# Mutating an antibody Fv against a mouse LCCL domain

The target is the LCCL domain of mouse cysteine-rich secretory protein LCCL domain-containing 2.

Target sequence: TETAVDCHATVAQLCPFEKPATHCPRIQCPARCGEEPSYWAPVYGTNIYADTSSICKAAVHAGVIVDEVGGYADVMPVDKKKSYVGSLRNGVQSESLNTPQNGN

Starting Fv, numbered sequentially along each chain: VH: EVQLVQSGAEVKKPGSSVKVSCKASGGTYRDIVDSWVRQAPGQGLEWMGGIIPSLGRTNYAQKFQGRVTITADESTSTAYMELSSLRSEDTAVYYCARVAEDEEGSLEISWGQGTLVTVSS VL: NFMLTQPHSVSESPGKTVTISCTRSSGNIGYNDVYWYQQRPGSAPTTVIYRNSNRPSGVPDRFSGSIDSSSNSASLTISGLKTEDEADYYCQSNDSSISLVVFGGGTKLTVL

In silico complex, binder last:
Amino acid sequence: TETAVDCHATVAQLCPFEKPATHCPRIQCPARCGEEPSYWAPVYGTNIYADTSSICKAAVHAGVIVDEVGGYADVMPVDKKKSYVGSLRNGVQSESLNTPQNGN
Amino acid sequence: EVQLVQSGAEVKKPGSSVKVSCKASGGTYRDIVDSWVRQAPGQGLEWMGGIIPSLGRTNYAQKFQGRVTITADESTSTAYMELSSLRSEDTAVYYCARVAEDEEGSLEISWGQGTLVTVSS
Amino acid sequence: NFMLTQPHSVSESPGKTVTISCTRSSGNIGYNDVYWYQQRPGSAPTTVIYRNSNRPSGVPDRFSGSIDSSSNSASLTISGLKTEDEADYYCQSNDSSISLVVFGGGTKLTVL
């Protein structure tokens, strides 16, 4: 199935891994999420992103969607990392994160 | 560093409107969000709304929807908050706050000095 | 929609350590970044912690922030308390799904 979201939805909100059988639906992202300020739509990491990151802005950062048109992103949950390295890609500045718990 | 300077204190009658300005200076930043927060005497901080100046997009707290208008003028680096249909309960100090990224990607949150608005008969 | 709950007041002696809690009422504290502000009497707020645990330039390292998912709370910890730390402290987070800012009710820190 597909789930339409706004530019601010995070993996933690949409796909909590705290319970068995949690599965991330395919995400339909609007256009222009790369323009959202990091205050509302933070992105942490590069290629692997903390689960507090905006799904759609991270998808622009990763190159999964073209910002001007939006599109679909598939979220692949992975084990939390102790750190995430930020970068500037595809017009999106992501941030580094060194925190204990909430990565994906 | 960003510095935010607000317009001066105002005394208003019930039913009128007030418009407070907030001028930013100090460098070039991206990912700017300007917010307005008020604080009634002896009370905590209350978010009213905000604006993304580059997009002109606003968000308002439900309590203020219909009475508050937030605008920005990028050419002067100034944000404005207008609150209409003033009541005595609107007596408060009104703060602007700016969230922005500097050239190094660090997030900075700066606050204006506050503007006292007194609504009295 | 969620609320952030802080104790009304806390006190401690100079040189000691205090922790101010900020508990989120619904959803997980880790869903959205937490910010902390200091407000001395008669002054505008200033930012002491952003994005859970980062200190702005000029904020002493005796201020630290943390998140605890098990208690669904954030904490501001101030070690080596000084009399100048006497102030009101507010936590803040975003309800990003509806682009709203949520403030805690504030905590008055008294340094005795």
């Amino acid at each position: 199935t597909e789930t339409a979201v706004d530019c601010h939805a995070t993996v933690a909100q949409l796909c909590p891994f705290e319970k068995p059988a949690t599965h991330c639906p395919r995400i339909q992202c609007p256009a222009r999420c790369g323009e959202e300020p990091s205050y509302w739509a933070p992105v942490y990491g590069t290629n692997i992103y903390a689960d507090t990151s905006s799904i759609c802005k991270a998808a622009v950062h990763a190159g999964v969607i073209v910002d001007e048109v939006g599109g679909y992103a598939d979220v692949m949950p992975v084990d939390k990392k102790k750190s995430y390295v930020g970068s500037l890609r595809n017009g999106v500045q992501s941030e580094s994160l060194n925190t204990p718990q909430n990565g994906n | 560093e960003v510095q935010l300077v607000q317009s001066g204190a105002e005394v208003k009658k019930p039913g009128s409107s007030v418009k407070v300005s907030c001028k930013a200076s100090g460098g070039t930043y991206r990912d700017i969000v300007d917010s307005w927060v008020r604080q009634a005497p002896g009370q905590g901080l209350e978010w009213m709304g905000g604006i993304i100046p580059s997009l002109g997009r606003t968000n308002y707290a439900q309590k203020f929807q219909g009475r508050v208008t937030i605008t920005a003028d990028e050419s002067t680096s100034t944000a404005y908050m207008e609150l209409s249909s003033l009541r005595s309960e609107d007596t408060a100090v009104y703060y602007c706050a700016r969230v922005a990224e500097d050239e190094e990607g660090s997030l900075e949150i700066s606050w204006g000095q506050g503007t006292l608005v007194t609504v009295s008969s | 929609n969620f609320m952030l709950t802080q104790p009304h007041s806390v006190s401690e002696s100079p040189g000691k350590t205090v922790t101010i809690s900020c508990t989120r009422s619904s959803g997980n504290i880790g869903y959205n970044d937490v910010y902390w502000y200091q407000q001395r009497p008669g002054s505008a707020p200033t930012t002491v912690i952003y994005r859970n645990s980062n200190r702005p330039s000029g904020v002493p390292d005796r201020f630290s922030g943390s998140i605890d998912s098990s208690s669904n709370s954030a904490s501001l910890t101030i070690s080596g308390l000084k009399t100048e730390d006497e102030a009101d402290y507010y936590c803040q987070s975003n309800d990003s799904s509806i682009s709203l800012v949520v403030f805690g009710g504030g905590t008055k820190l008294t340094v005795l």

All structures and binding effects here are model predictions, so experiments might show something different.

## Trial 1: VL R51T

Q: The starting Fv has no reliable pose on the target. Does VL R51T, removing a positive charge from CDR-L2, raise predicted binding?

A: It doesn't; binding stays equally poor, with no dependable contacts to interpret.

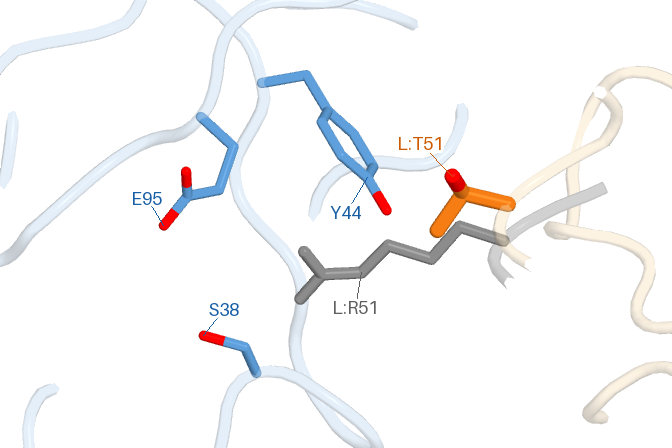
VL R51T, with the old side chain gray, the new one orange, and target Ser38, Tyr44 and Glu95 blue. Dashes in these pictures mark polar contacts in a single prediction; the discussion ignores those that don't recur across predictions.

## Trial 2: VH L55Y and VL R51L

Q: VH L55Y adds a ring to CDR-H2, and VL R51L makes CDR-L2 more hydrophobic. Would this variant bind less well than the start?

A: No, it is predicted to bind about as poorly, again without a settled pose. The start remains the parent sequence.

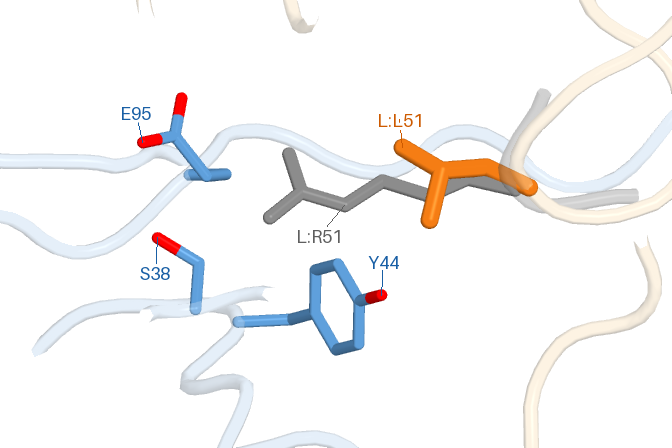
VL R51L with target Ser38, Tyr44 and Glu95.

## Trial 3: VH R30L and VL N94Y

Q: Consider VH R30L, removing a CDR-H1 charge, with VL N94Y, adding a CDR-L3 ring. Do they raise, lower or preserve predicted binding?

A: They leave it equally poor and the pose uncertain. Neither is kept.

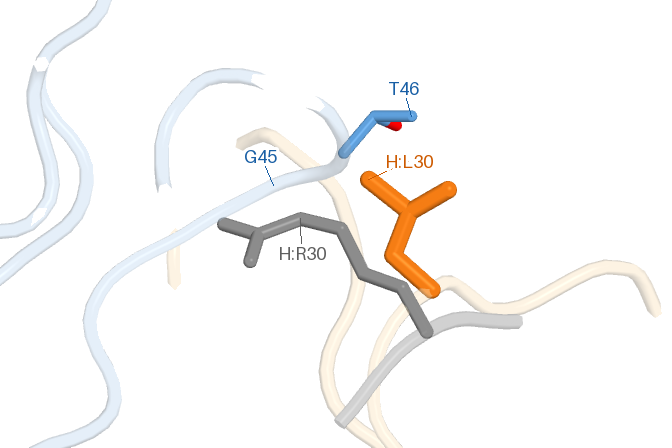
VH R30L with target Gly45 and Thr46, the old binder overlaid on the new pose.

## Trial 4: VL N94K and VL S99I

Q: VL N94K and VL S99I replace small polar residues in CDR-L3. Is it correct that this variant outperforms the parent sequence?

A: Correct; predicted binding is far better, and both mutations carry forward. VL Lys94 hydrogen-bonds to the target's Tyr39 backbone and lies against Tyr39 and Trp40, while VL Ile99 meets target His8 and Trp40. The longer side chains probably cover this aromatic patch, though neither can be credited alone.

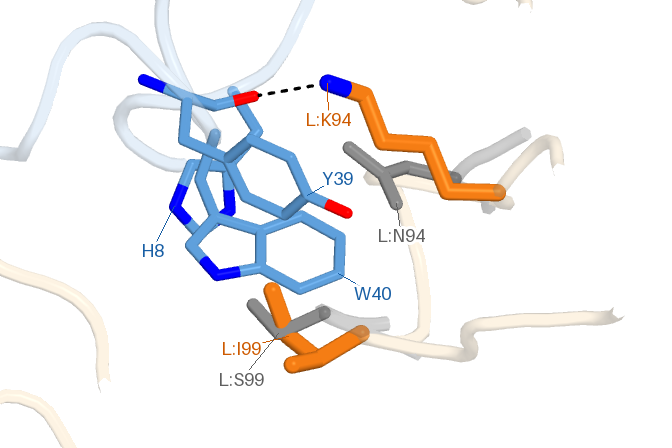
VL N94K and VL S99I with target His8, Tyr39 and Trp40.

## Trial 5: VL D33I and VL V101F

Q: VL Asp33 (CDR-L1) hydrogen-bonds to target Tyr44, and VL Val101 (CDR-L3) touches target Trp40. Would D33I with V101F be worth keeping?

A: No, predicted binding declines sharply and the pose becomes unreliable. Isoleucine cannot make that hydrogen bond, and phenylalanine may crowd target Trp40.

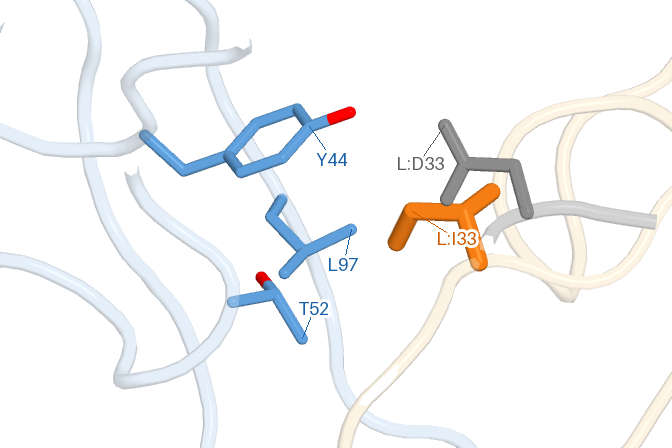
VL D33I with target Tyr44, Thr52 and Leu97.

## Trial 6: VH L55F and VL S96G

Q: VH Leu55 (CDR-H2) grazes target Glu35 and Glu36. VL Ser96 (CDR-L3) touches target Trp40, and its backbone hydrogen-bonds to target His8. Do L55F and S96G raise binding?

A: They don't; they lower predicted binding. VH Phe55 rests on target Glu35, and VL Gly96 keeps the backbone bond but loses target Trp40. That loss may matter, as may VL Tyr31 releasing target Ala12 and Gln13.

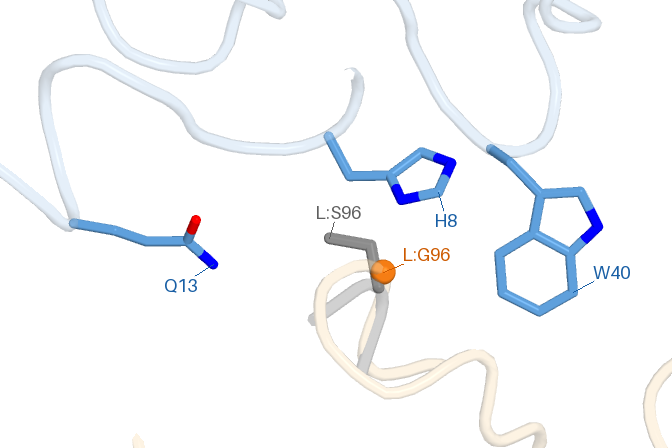
VL S96G with target His8, Gln13 and Trp40.

## Trial 7: VH D31K and VL K94F

Q: VH Asp31 (CDR-H1) touches the target's Pro37 and hydrogen-bonds to its Ser38 backbone; VL Lys94 holds target Tyr39 and Trp40. Would D31K with K94F bind less well?

A: Yes, far less well in the prediction. VH Lys31 sits near target Lys57, suggesting repulsion. VL Phe94 keeps the aromatic packing but loses the bond to the target backbone. Either could be responsible.

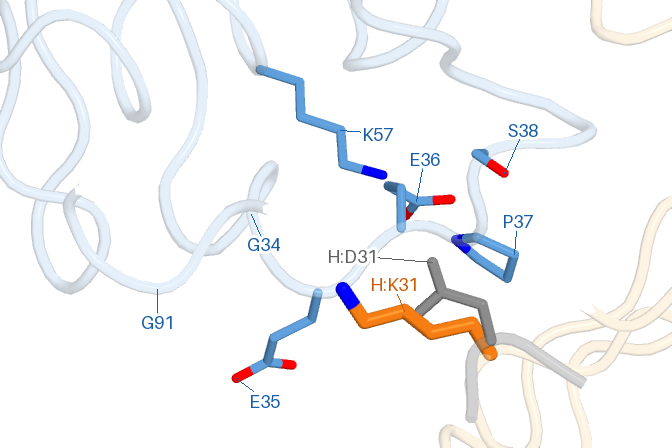
VH D31K with target residues including Pro37, Ser38 and Lys57.

## Trial 8: VH R57H

Q: VH Arg57 (CDR-H2) forms a salt bridge with target Glu36. Does R57H raise, lower or preserve binding?

A: It greatly lowers predicted binding, leaving no trustworthy pose. Histidine, shorter and mostly neutral, probably cannot sustain the bridge.

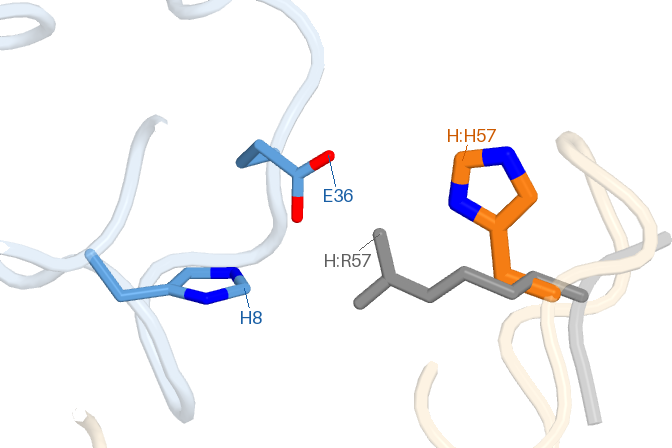
VH R57H with target His8 and Glu36.

## Trial 9: VH E101K

Q: VH Glu101 (CDR-H3) hydrogen-bonds to the target's Ser38, touches its Gln93 and lies near its Glu95. Is it correct that E101K outperforms the parent sequence?

A: Correct; predicted binding improves, and the mutation is kept. VH Lys101 forms a salt bridge with target Glu95 and hydrogen-bonds to the target's Gln93 backbone. Replacing repulsion with attraction likely helps.

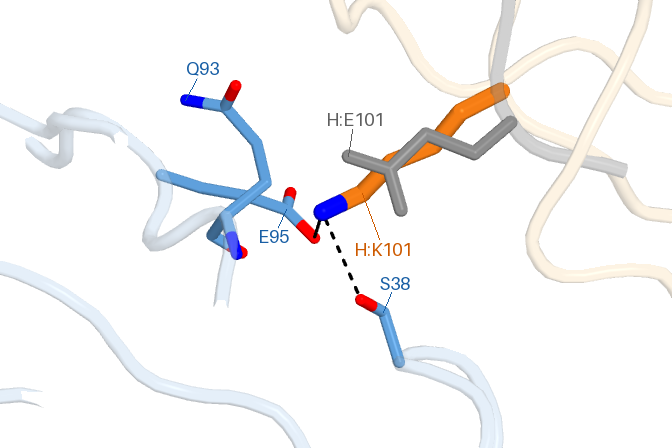
VH E101K with target Ser38, Gln93 and Glu95.

## Trial 10: VH V33E and VL S96N

Q: VH Val33 (CDR-H1) sits against target Pro37 and Tyr39, and VL Ser96 contacts target His8 and Trp40. Would V33E with S96N be worth adopting?

A: No, computed binding falls steeply and no clear pose remains. Burying a charge against two rings is a plausible cause, though VL S96N may contribute.

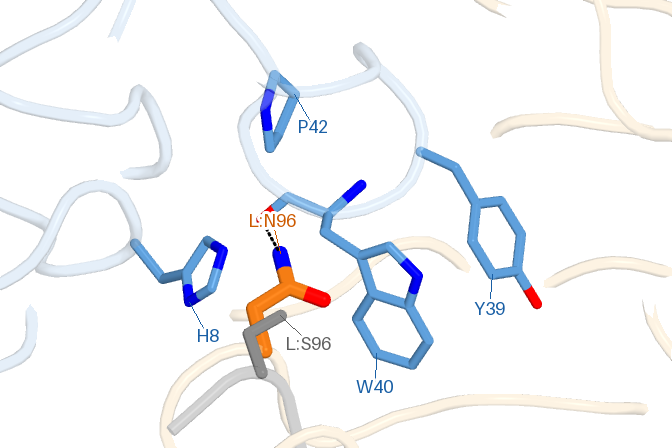
VL S96N with target His8, Tyr39, Trp40 and Pro42.

## Trial 11: VH K101D

Q: VH Lys101 engages target Gln93 and Glu95. Does K101D raise binding?

A: It doesn't; it lowers predicted binding. VH Asp101 hydrogen-bonds to target Ser38 but, like the original glutamate, probably repels target Glu95.

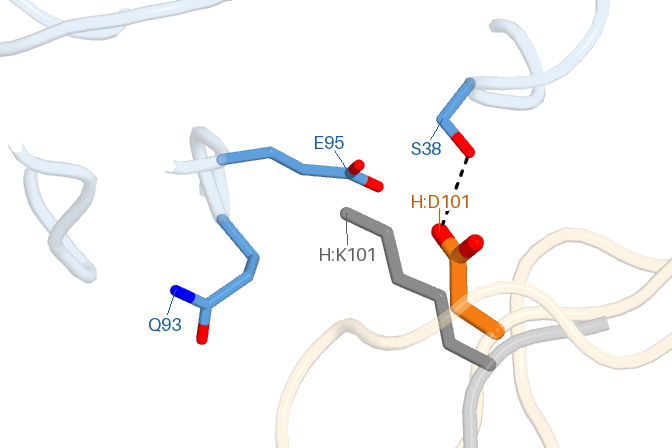
VH K101D with target Ser38, Gln93 and Glu95.

## Trial 12: VL R51K and VL S96Q

Q: VL Arg51 bonds to the target's Ser38 backbone and pairs with its Glu95; VL Ser96 contacts target His8 and Trp40. Would R51K with S96Q bind less well?

A: No, about as well by prediction, and the parent sequence stays. VL Lys51 keeps the salt bridge and hydrogen-bonds to target Tyr44, while VL Gln96 still engages target His8 and Trp40. Both seem to fill the old roles.

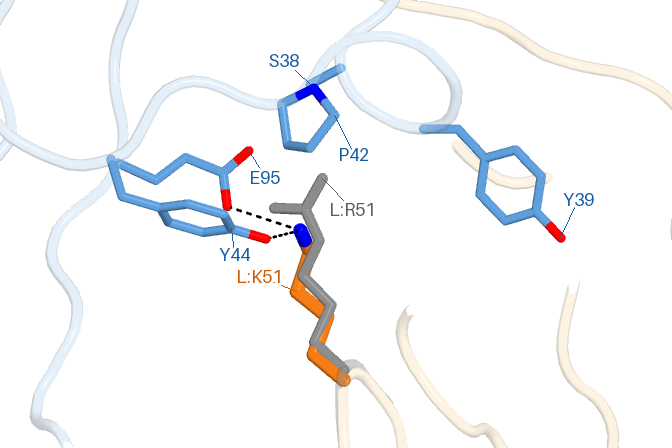
VL R51K with target residues including Ser38, Tyr44 and Glu95.

## Trial 13: VL S97Y

Q: VL Ser97 (CDR-L3) only brushes target Asp6. Does S97Y raise, lower or preserve binding?

A: It lowers predicted binding. VL Tyr97 reaches target Gln13, but VL Ile99 loses target His8 and VH Leu55 loses target Glu35. The ring may shift how the Fv sits.

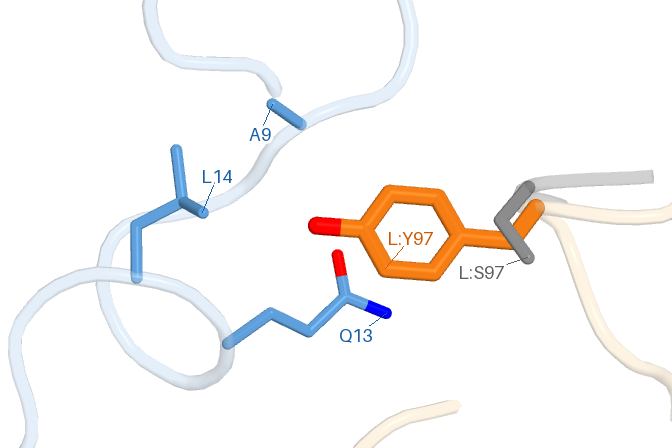
VL S97Y with target Ala9, Gln13 and Leu14.

## Trial 14: VH D31S and VH L55N

Q: VH Asp31 touches the target's Pro37 and hydrogen-bonds to its Ser38; VH Leu55 now rests on target Glu35. Is it correct that D31S with L55N outperforms the parent sequence?

A: Incorrect; modelled binding is far worse, without a reliable pose. Serine may be too short for aspartate's bonds, and asparagine may pack less well than leucine.

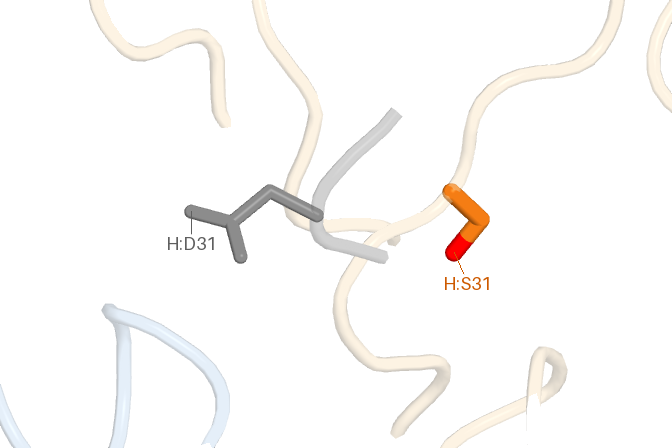
VH D31S, the old binder overlaid on the new pose, with no target residue near enough to draw.

## Trial 15: VH I52M

Q: VH Ile52 (CDR-H2) lies against target Pro37. Would I52M be worth keeping?

A: No, predicted binding declines. VH Met52 touches both target Pro37 and Trp40, while VH Leu55 loses target Glu35. These contacts do not clearly explain the decline.

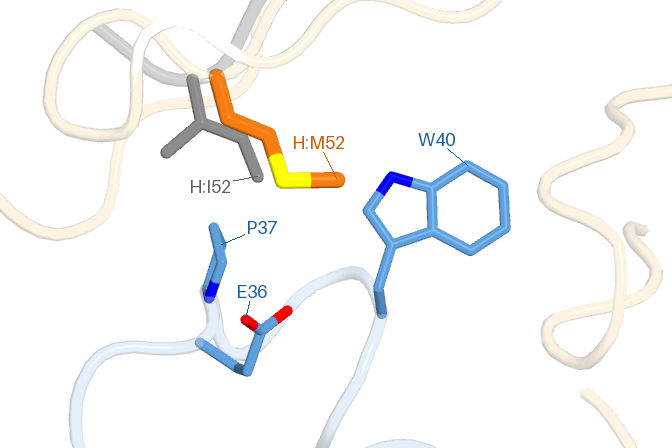
VH I52M with target Glu36, Pro37 and Trp40.

## Trial 16: VH V99I and VH K101Q

Q: In CDR-H3, VH Val99 touches target Tyr39, and VH Lys101 engages target Gln93 and Glu95. Do V99I and K101Q raise binding?

A: They do, slightly, in the prediction, and both carry forward. VH Ile99 stays on target Tyr39, joined by VH Leu107. VH Gln101 loses the salt bridge but keeps the bond to target Gln93, and VH Asp31 pairs with target Lys57. Fuller packing may offset the lost bridge, but the mutations' effects cannot be separated.

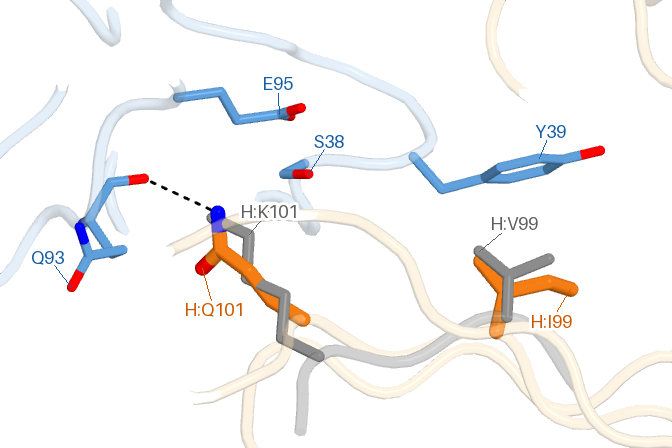
VH V99I and VH K101Q with target Ser38, Tyr39, Gln93 and Glu95.

## Trial 17: VH R57H and VH I99K

Q: VH Arg57 pairs with target Glu36, and VH Ile99 contacts target Tyr39. Would R57H with I99K bind less well?

A: Yes, predicted binding is far weaker and the pose uncertain. VH R57H did this alone earlier, so the lysine's effect is unknown.

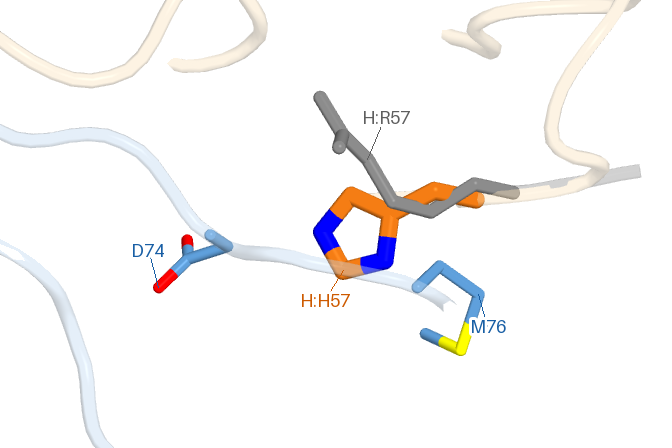
VH R57H with target Asp74 and Met76, the old binder overlaid on the new pose.

## Trial 18: VH L55K and VL Q92L

Q: VH Leu55 touches target Glu35, and VL Gln92 (CDR-L3) hydrogen-bonds to target Tyr39. Do L55K and Q92L raise, lower or preserve binding?

A: They greatly lower predicted binding. VH Lys55 gains a salt bridge to target Glu36, but VL Leu92 scarcely reaches target Tyr39, and VH Leu107 loses it. Loosening that tyrosine may outweigh the new bridge.

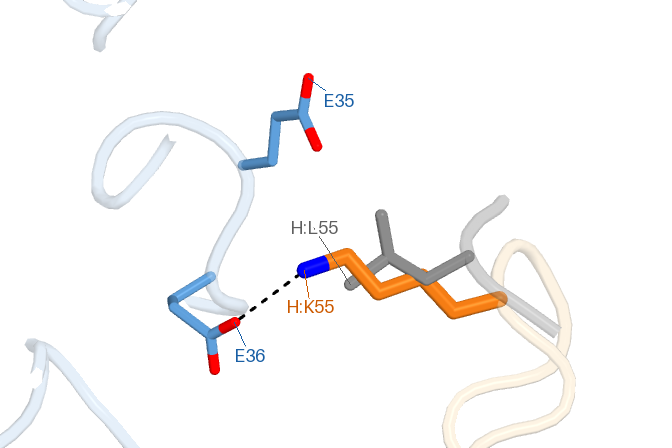
VH L55K with target Glu35 and Glu36.

## What this target wants from a binder

The best design comes from trial 16 and carries VH V99I, VH E101Q, VL N94K and VL S99I. It is predicted to bind far better than the start, with moderate confidence in the interface.

Final sequence: VH: EVQLVQSGAEVKKPGSSVKVSCKASGGTYRDIVDSWVRQAPGQGLEWMGGIIPSLGRTNYAQKFQGRVTITADESTSTAYMELSSLRSEDTAVYYCARIAQDEEGSLEISWGQGTLVTVSS VL: NFMLTQPHSVSESPGKTVTISCTRSSGNIGYNDVYWYQQRPGSAPTTVIYRNSNRPSGVPDRFSGSIDSSSNSASLTISGLKTEDEADYYCQSKDSSIILVVFGGGTKLTVL

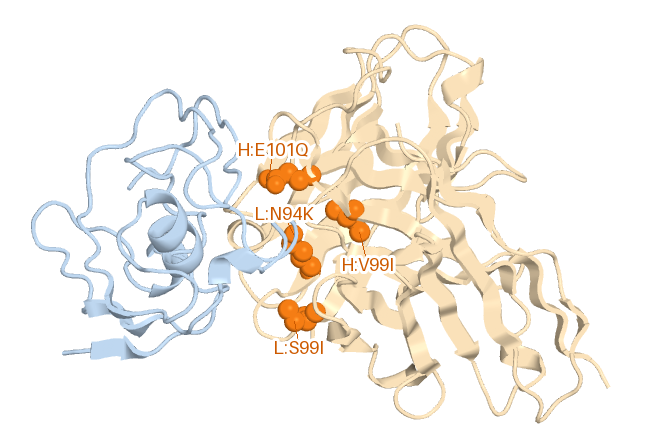
The final complex, with the target pale blue, the binder pale orange and side chains that differ from the start as orange spheres.

The predictions favor enclosing target Tyr39 and Trp40 with aliphatic side chains: VH Val33, Ile99 and Leu107, and VL Ile99 and Val101. VL Lys94 adds packing and, like VL Gln92, a hydrogen bond to target Tyr39.

Around that core they favor complementary charges: VH Arg57 for target Glu36, VH Asp31 for target Lys57, and arginine or lysine at VL 51 for target Glu95. At VH 101, lysine or glutamine suits the site.

They disfavor an acid at VH 101, histidine at VH 57, methionine at VH 52 and tyrosine at VL 97. Paired mutations suggest, less firmly, avoiding a charge at VH 33 and the loss of hydrogen bonds to target Tyr39.